Interviewer: What is the target?

Designer: MoaC, the cyclic pyranopterin monophosphate synthase, from an Elusimicrobiota bacterium. The site is an exposed strand edge, the helix beside it and nearby lysine-rich loops.

Interviewer: The target sequence is: MIDISKKKITKRRAVAEGIIILTPQIINDIKNKKVPKGDVLSFAESAALLAVKNTPNVLPHCHPVKITKAKLNFEIKNDSIKVSCEVEGFDRTGFEMEALYGVAVSLLTIYDMCKVYKKEIKISQIYLKEKSK

The starting design, a 92-residue minibinder, is: QPYRRTFEYDNPDGNDALFFIKVLQLYAKAIYEYFEKKLAKGGMKGPDEIKRRIEEILAELDAKAKSAELSDAELQDILRRGREILRMLDEN

Modelled complex:
Amino acid sequence: MIDISKKKITKRRAVAEGIIILTPQIINDIKNKKVPKGDVLSFAESAALLAVKNTPNVLPHCHPVKITKAKLNFEIKNDSIKVSCEVEGFDRTGFEMEALYGVAVSLLTIYDMCKVYKKEIKISQIYLKEKSK
Amino acid sequence: QPYRRTFEYDNPDGNDALFFIKVLQLYAKAIYEYFEKKLAKGGMKGPDEIKRRIEEILAELDAKAKSAELSDAELQDILRRGREILRMLDEN
């Protein structure tokens, strides 16, 4: 854990993104809510938000932060989904790890719910898109 | 153009209890939608008991939202009950 006792509390924002590669069949079933275990995006949303708040309990060098906004965006293409996680709040440290972890867990949730199709599924990217203080 | 779905949560005071309550409400609603899908296919074992458990969680969360209070023990209890319901639905 980095010592932040001398840093000021400021408004901070981070956006992370990630991409999961699927098949057109799986994409169609997600859009039409035909996936056997339920609505993939609803479960991915709740899992991601829980992960955002649970980040300091999982990542050893993170500490609890005050979050005032969280936003999930799913952009669905023919054979992929791009997940975006925006986290905003007031604290002495940034929210980049919360945003990244939220994306990671949402992608894992999509993976887990779609593995029943027995197709190759790949999480291809997870990255920090932007941060500001 | 790609299909988009957006969820936005806004909590200007940074209240952790309200954050978790909202997350649990989203979680419970996702479980309820899964239940309804399974129920519509027919042949579900114990649909009244499953529905009762989901509705209890939703009612508790509605009450917690009004009080703006949620202990860690209450959070973990709701998550545990949600996992039990999901297991029951998955086995159907």

How should I read your answers?

Designer: Every structure and binding effect here comes from computational prediction, not measurement. Each variant is built on the current lead and compared with it.

Interviewer: The binder's helical I31 rests on target F43. What would you expect from I31V?

Designer: Expect much weaker binding. Valine still meets F43, but binder L79 loses target L50. The shorter side chain may let the helices settle differently.

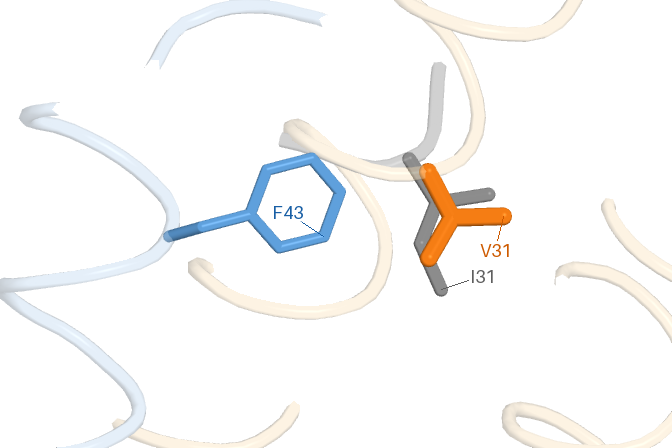
I31V beside target F43, with the old side chain gray, the new one orange and target residues blue. Here and below, any dashes link polar atoms that lie close in one sampled model; some don't hold up in repeat predictions, and the text doesn't count them.

Interviewer: Binder F7 lies against target E45 and L49 and pairs backbones with L72. Before I order F7L, does it hurt?

Designer: Yes, predicted binding suffers. Leucine keeps the pairing and E45 but loses L49, apparently with nothing to compensate.

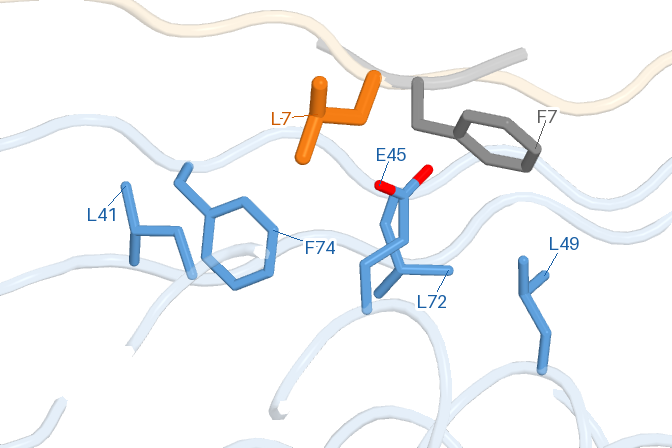
F7L with target E45, L49 and L72.

Interviewer: Binder Y34 touches target K37 and G38. Is Y34P predicted to let it engage more strongly?

Designer: No, less strongly in the model. Of those contacts only G38 remains, and proline probably strains the helix.

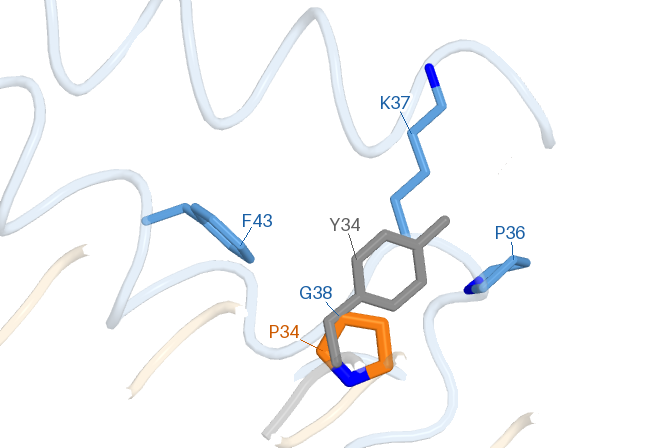
Y34P with target K37, G38 and F43.

Interviewer: Binder A30 sits against target S42 and F43, while D90 grazes target K37. Is A30G/D90F likely to hurt?

Designer: Yes, likely a great deal: the model cannot place the binder reliably. Glycine might loosen the helix, but neither substitution can be blamed individually.

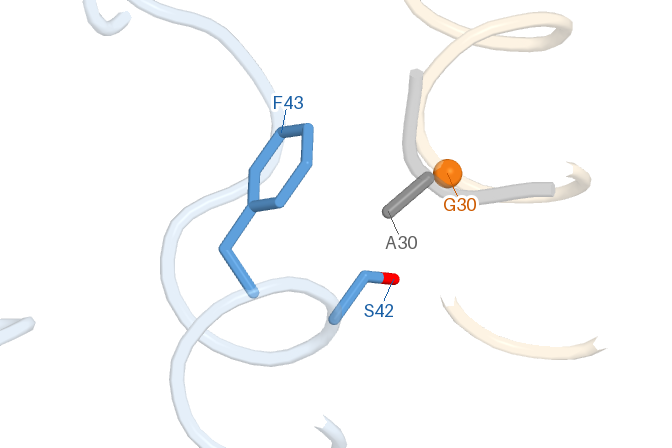
A30G with target S42 and F43.

Interviewer: Binder E33 is near the like-charged target D39, and binder K37 hydrogen-bonds to the backbone of target K33 and V35. Is E33D/K37E predicted to bind more weakly or more strongly?

Designer: Much more weakly, by prediction. The aspartate has no stable contact, and the glutamate only brushes target K33. Glutamate cannot donate lysine's hydrogen bonds, a plausible cause, though the two changes are confounded.

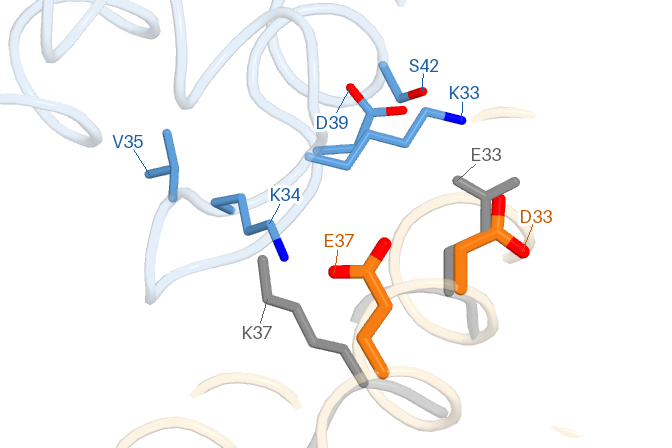
E33D/K37E with target K33, V35 and D39.

Interviewer: Binder E8 touches target K71 and forms a salt bridge with K69. What would you expect from E8K?

Designer: Expect roughly unchanged binding, so it isn't kept. The bridge goes and K71 stays, while binder Y9 and D10 pick up K69. That charge pair seems dispensable.

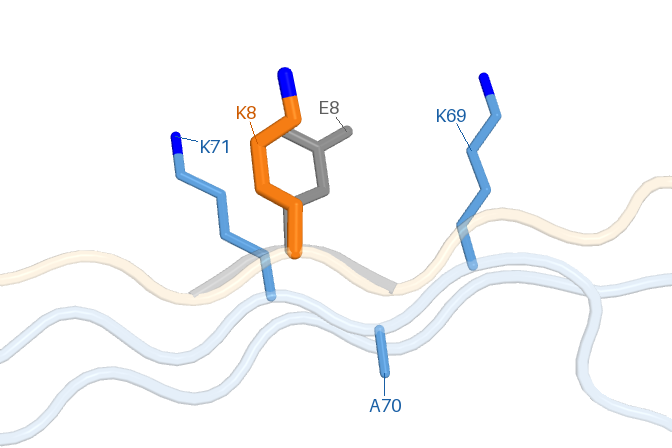
E8K with target K69 and K71.

Interviewer: Binder F20 lies against target L50 and K53. Does F20Y hurt?

Designer: No, it is predicted to help, and it becomes the current lead. The contacts are the same, so they don't explain the gain. A polar tip may suit the exposed spot beside K53.

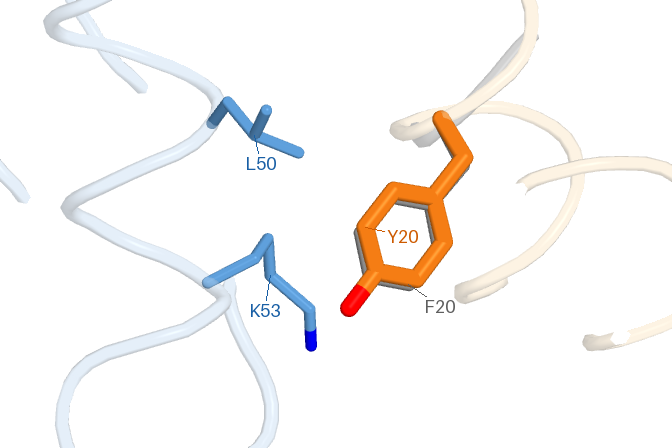
F20Y with target L50 and K53.

Interviewer: Binder F19 touches target L49, K53, I67 and A70, while L39 has no consistent contact. Is F19Y/L39F expected to engage more strongly?

Designer: Yes, by prediction, and both carry forward. Y19 keeps L49 and K53 and adds a hydrogen bond to L49's backbone, while F39 stays off the interface. That bond is a tempting explanation, but neither substitution is isolated.

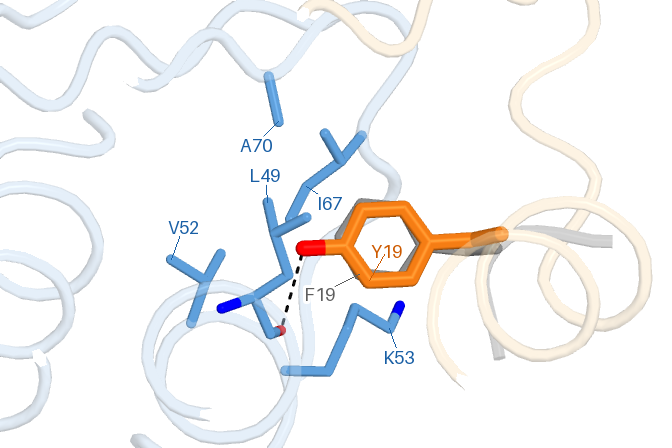
F19Y with target L49, K53, I67 and A70.

Interviewer: Binder Y20 now covers target L50 and K53. Is Y20K likely to hurt?

Designer: No, the modelled interaction stays about the same, and tyrosine remains. Lysine loses L50 but keeps K53, which binder D16 now leans on too. A ring seems optional here.

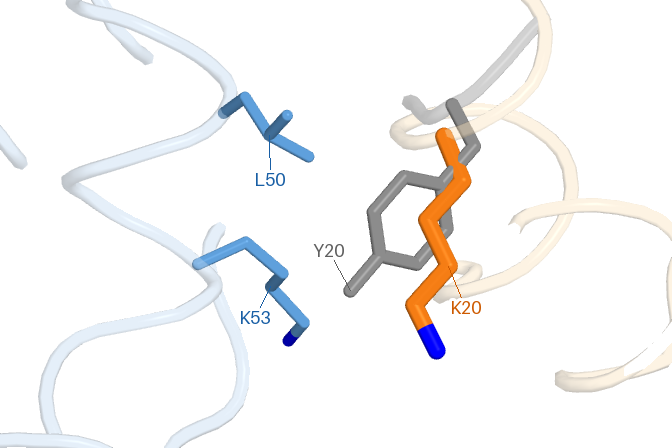
Y20K with target L50 and K53.

Interviewer: In the current lead, binder E8 rests on target K71. Would predicted binding be weaker or stronger with E8W?

Designer: Weaker, as modelled. Tryptophan still meets K71, but binder R4 slips off target E75 and binder D90 loses its salt bridge to target K37. Since lysine is tolerated, bulk may be the trouble.

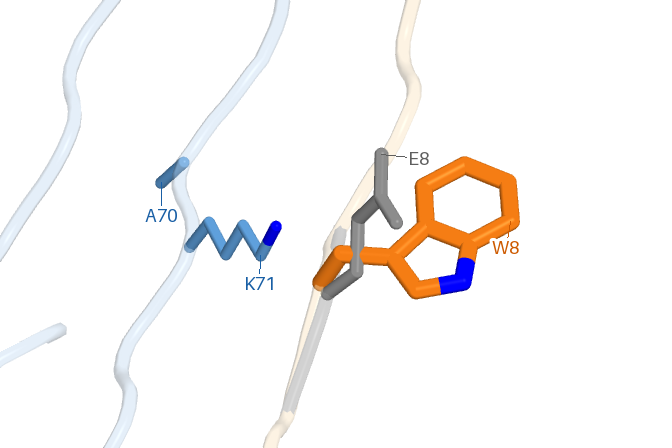
E8W with target A70 and K71.

Interviewer: Binder Y19 touches target L49 and K53 and bonds to L49's backbone. What would you expect from Y19I?

Designer: Expect far weaker binding, with no dependable modelled arrangement. Phenylalanine and tyrosine both dock, so this niche probably needs an aromatic ring's reach and flat face.

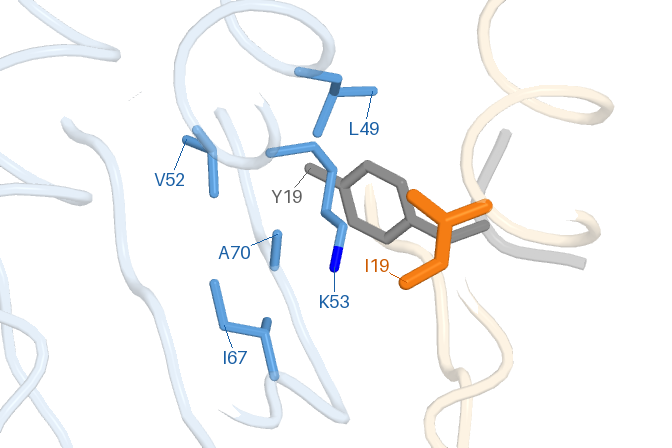
Y19I with target L49, K53, I67 and A70.

Interviewer: Binder D16 forms a salt bridge with target K53. Does D16Y hurt?

Designer: Yes, predicted binding suffers badly. Tyrosine touches K53 and hydrogen-bonds to target I67's backbone, but the charge pair is gone, as is binder R4's bridge to target E75. The new contacts seem a poor trade.

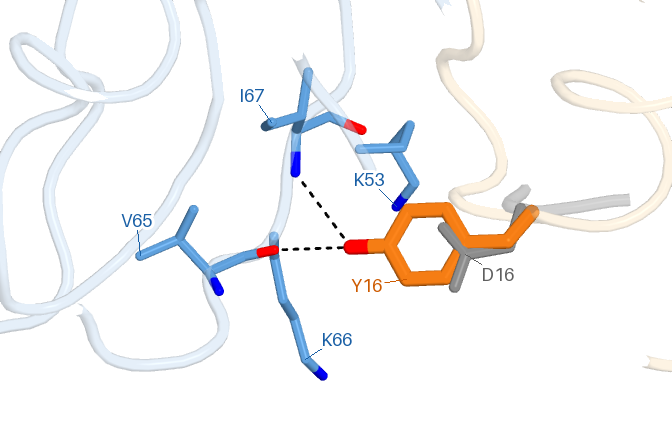
D16Y with target K53 and I67.

Interviewer: Binder G14, in a loop, just skims target K66, I67 and T68. Is G14L predicted to engage more strongly?

Designer: No, less strongly as modelled. Leucine reaches K66 and T68, but binder Y3, R4 and A30 each lose a contact. The loop may need glycine's flexibility.

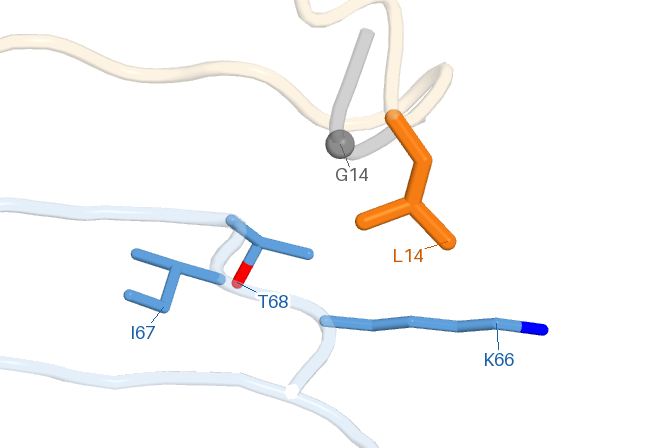
G14L with target K66, I67 and T68.

Interviewer: Back to binder F7, against target E45 and L49 and paired with L72. Is F7V likely to hurt?

Designer: No, it is expected to help, and it becomes the current lead. Valine keeps E45 and the pairing and nestles against L72, while binder D13 gains a backbone hydrogen bond to target K66. Like leucine it gives up L49, so the difference may be that valine's branching near the backbone suits a strand.

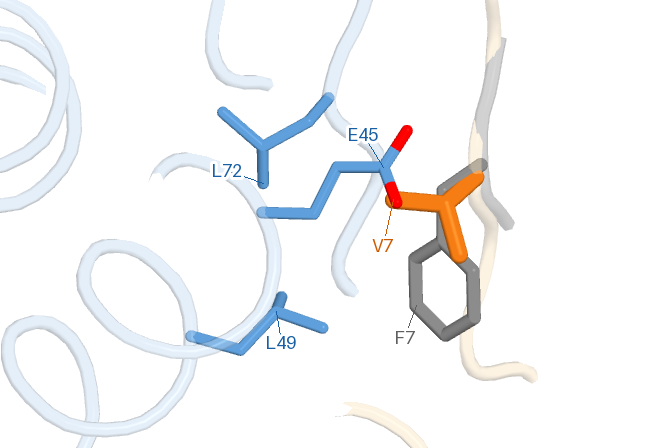
F7V with target E45, L49 and L72.

Interviewer: Given that bond from binder D13 to target K66, is D13Y expected to bind more weakly or more strongly?

Designer: Much more weakly, the prediction says. Tyrosine hardly reaches K66, the bond disappears, and binder Y9 loses target T68. Aspartate may help shape this loop.

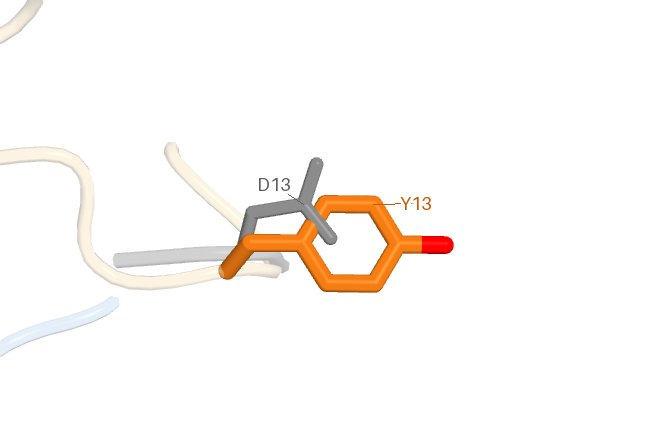
D13Y, with no target residue near enough to draw.

Interviewer: Binder R4 forms a salt bridge with target E75. R5 forms them with target D39 and E45, hydrogen-bonds to S42, touches L41 and pairs with F74. What would you expect from R4L/R5M?

Designer: Expect far weaker binding. Methionine keeps L41 and the pairing, and leucine only grazes F74. The salt bridges and the S42 bond vanish, which probably explains it, though each arginine's share is unknown.

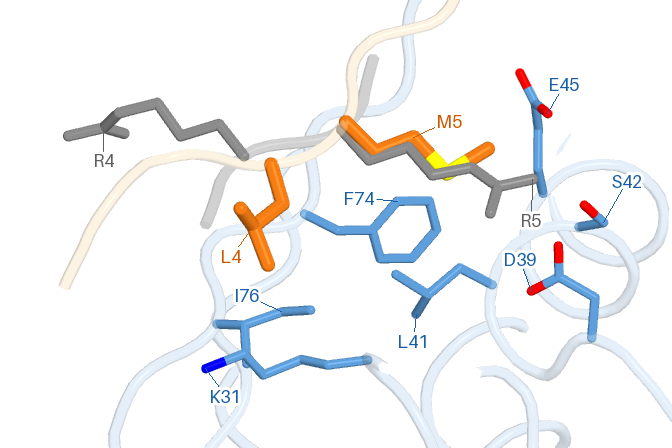
R4L/R5M with target D39, S42, E45 and F74.

Interviewer: Binder G14 skims target K66 through T68, and L86 rests on target F43. Does G14E/L86I hurt?

Designer: Yes, the prediction is weaker binding. Glutamate meets K66, but binder D13's bond there is lost, and isoleucine scarcely reaches F43. Either change could be responsible.

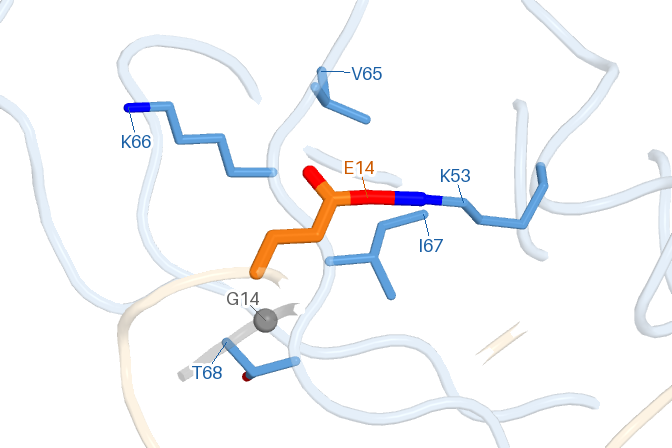
G14E with target K66, I67 and T68.

Interviewer: Binder Y9 touches target T68 and pairs with A70. Is Y9L expected to engage more strongly?

Designer: No, about as strongly in the model, so tyrosine stays. Leucine keeps the pairing and turns to target L49. Binder N11 picks up target I67 and T68 while D13 loses its bond, changes that may cancel out.

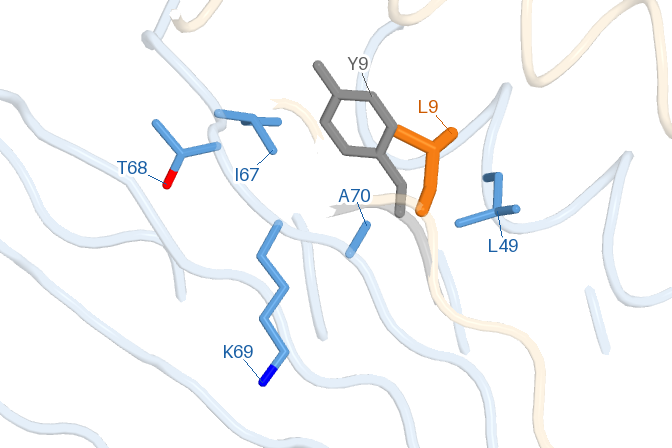
Y9L with target L49, T68 and A70.

Interviewer: Which design comes out best?

Designer: The one carrying F7V/F19Y/F20Y/L39F, predicted to bind far better than the start, with a confidently modelled interface.

Its sequence is: QPYRRTVEYDNPDGNDALYYIKVLQLYAKAIYEYFEKKFAKGGMKGPDEIKRRIEEILAELDAKAKSAELSDAELQDILRRGREILRMLDEN

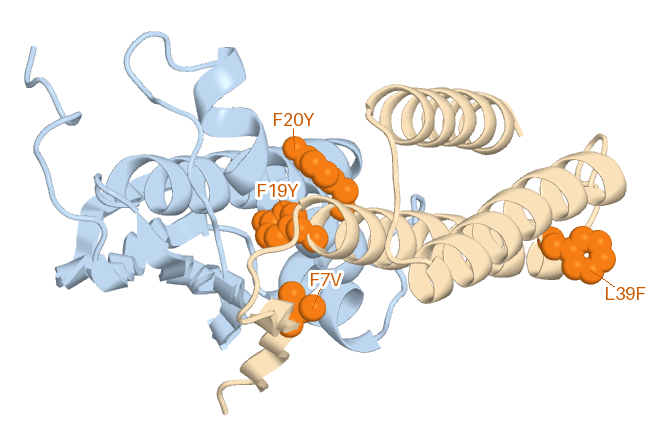
The final complex, with the target pale blue, the binder pale orange and side chains that differ from the start as orange spheres.

Interviewer: What does this target want from a binder?

Designer: The predictions favor a strand paired along target T68 to I76, with valine at binder position 7 and arginines at 4 and 5 facing the target's acidic residues. Against the target's helix, they favor an aromatic at binder 19 by L49, aspartate at 16 for K53, and tyrosine or lysine at 20. Isoleucine at binder 31 suits target F43. Keeping binder A30 and L86 there, and binder K37 by the target's loop, looks prudent, though the evidence comes from paired substitutions.

Binder positions 8 and 9 allow some variation. The predictions argue against tryptophan at 8, leucine at 7, proline at 34, and bulky replacements for the loop's D13 and G14, where even an added contact can come with losses elsewhere.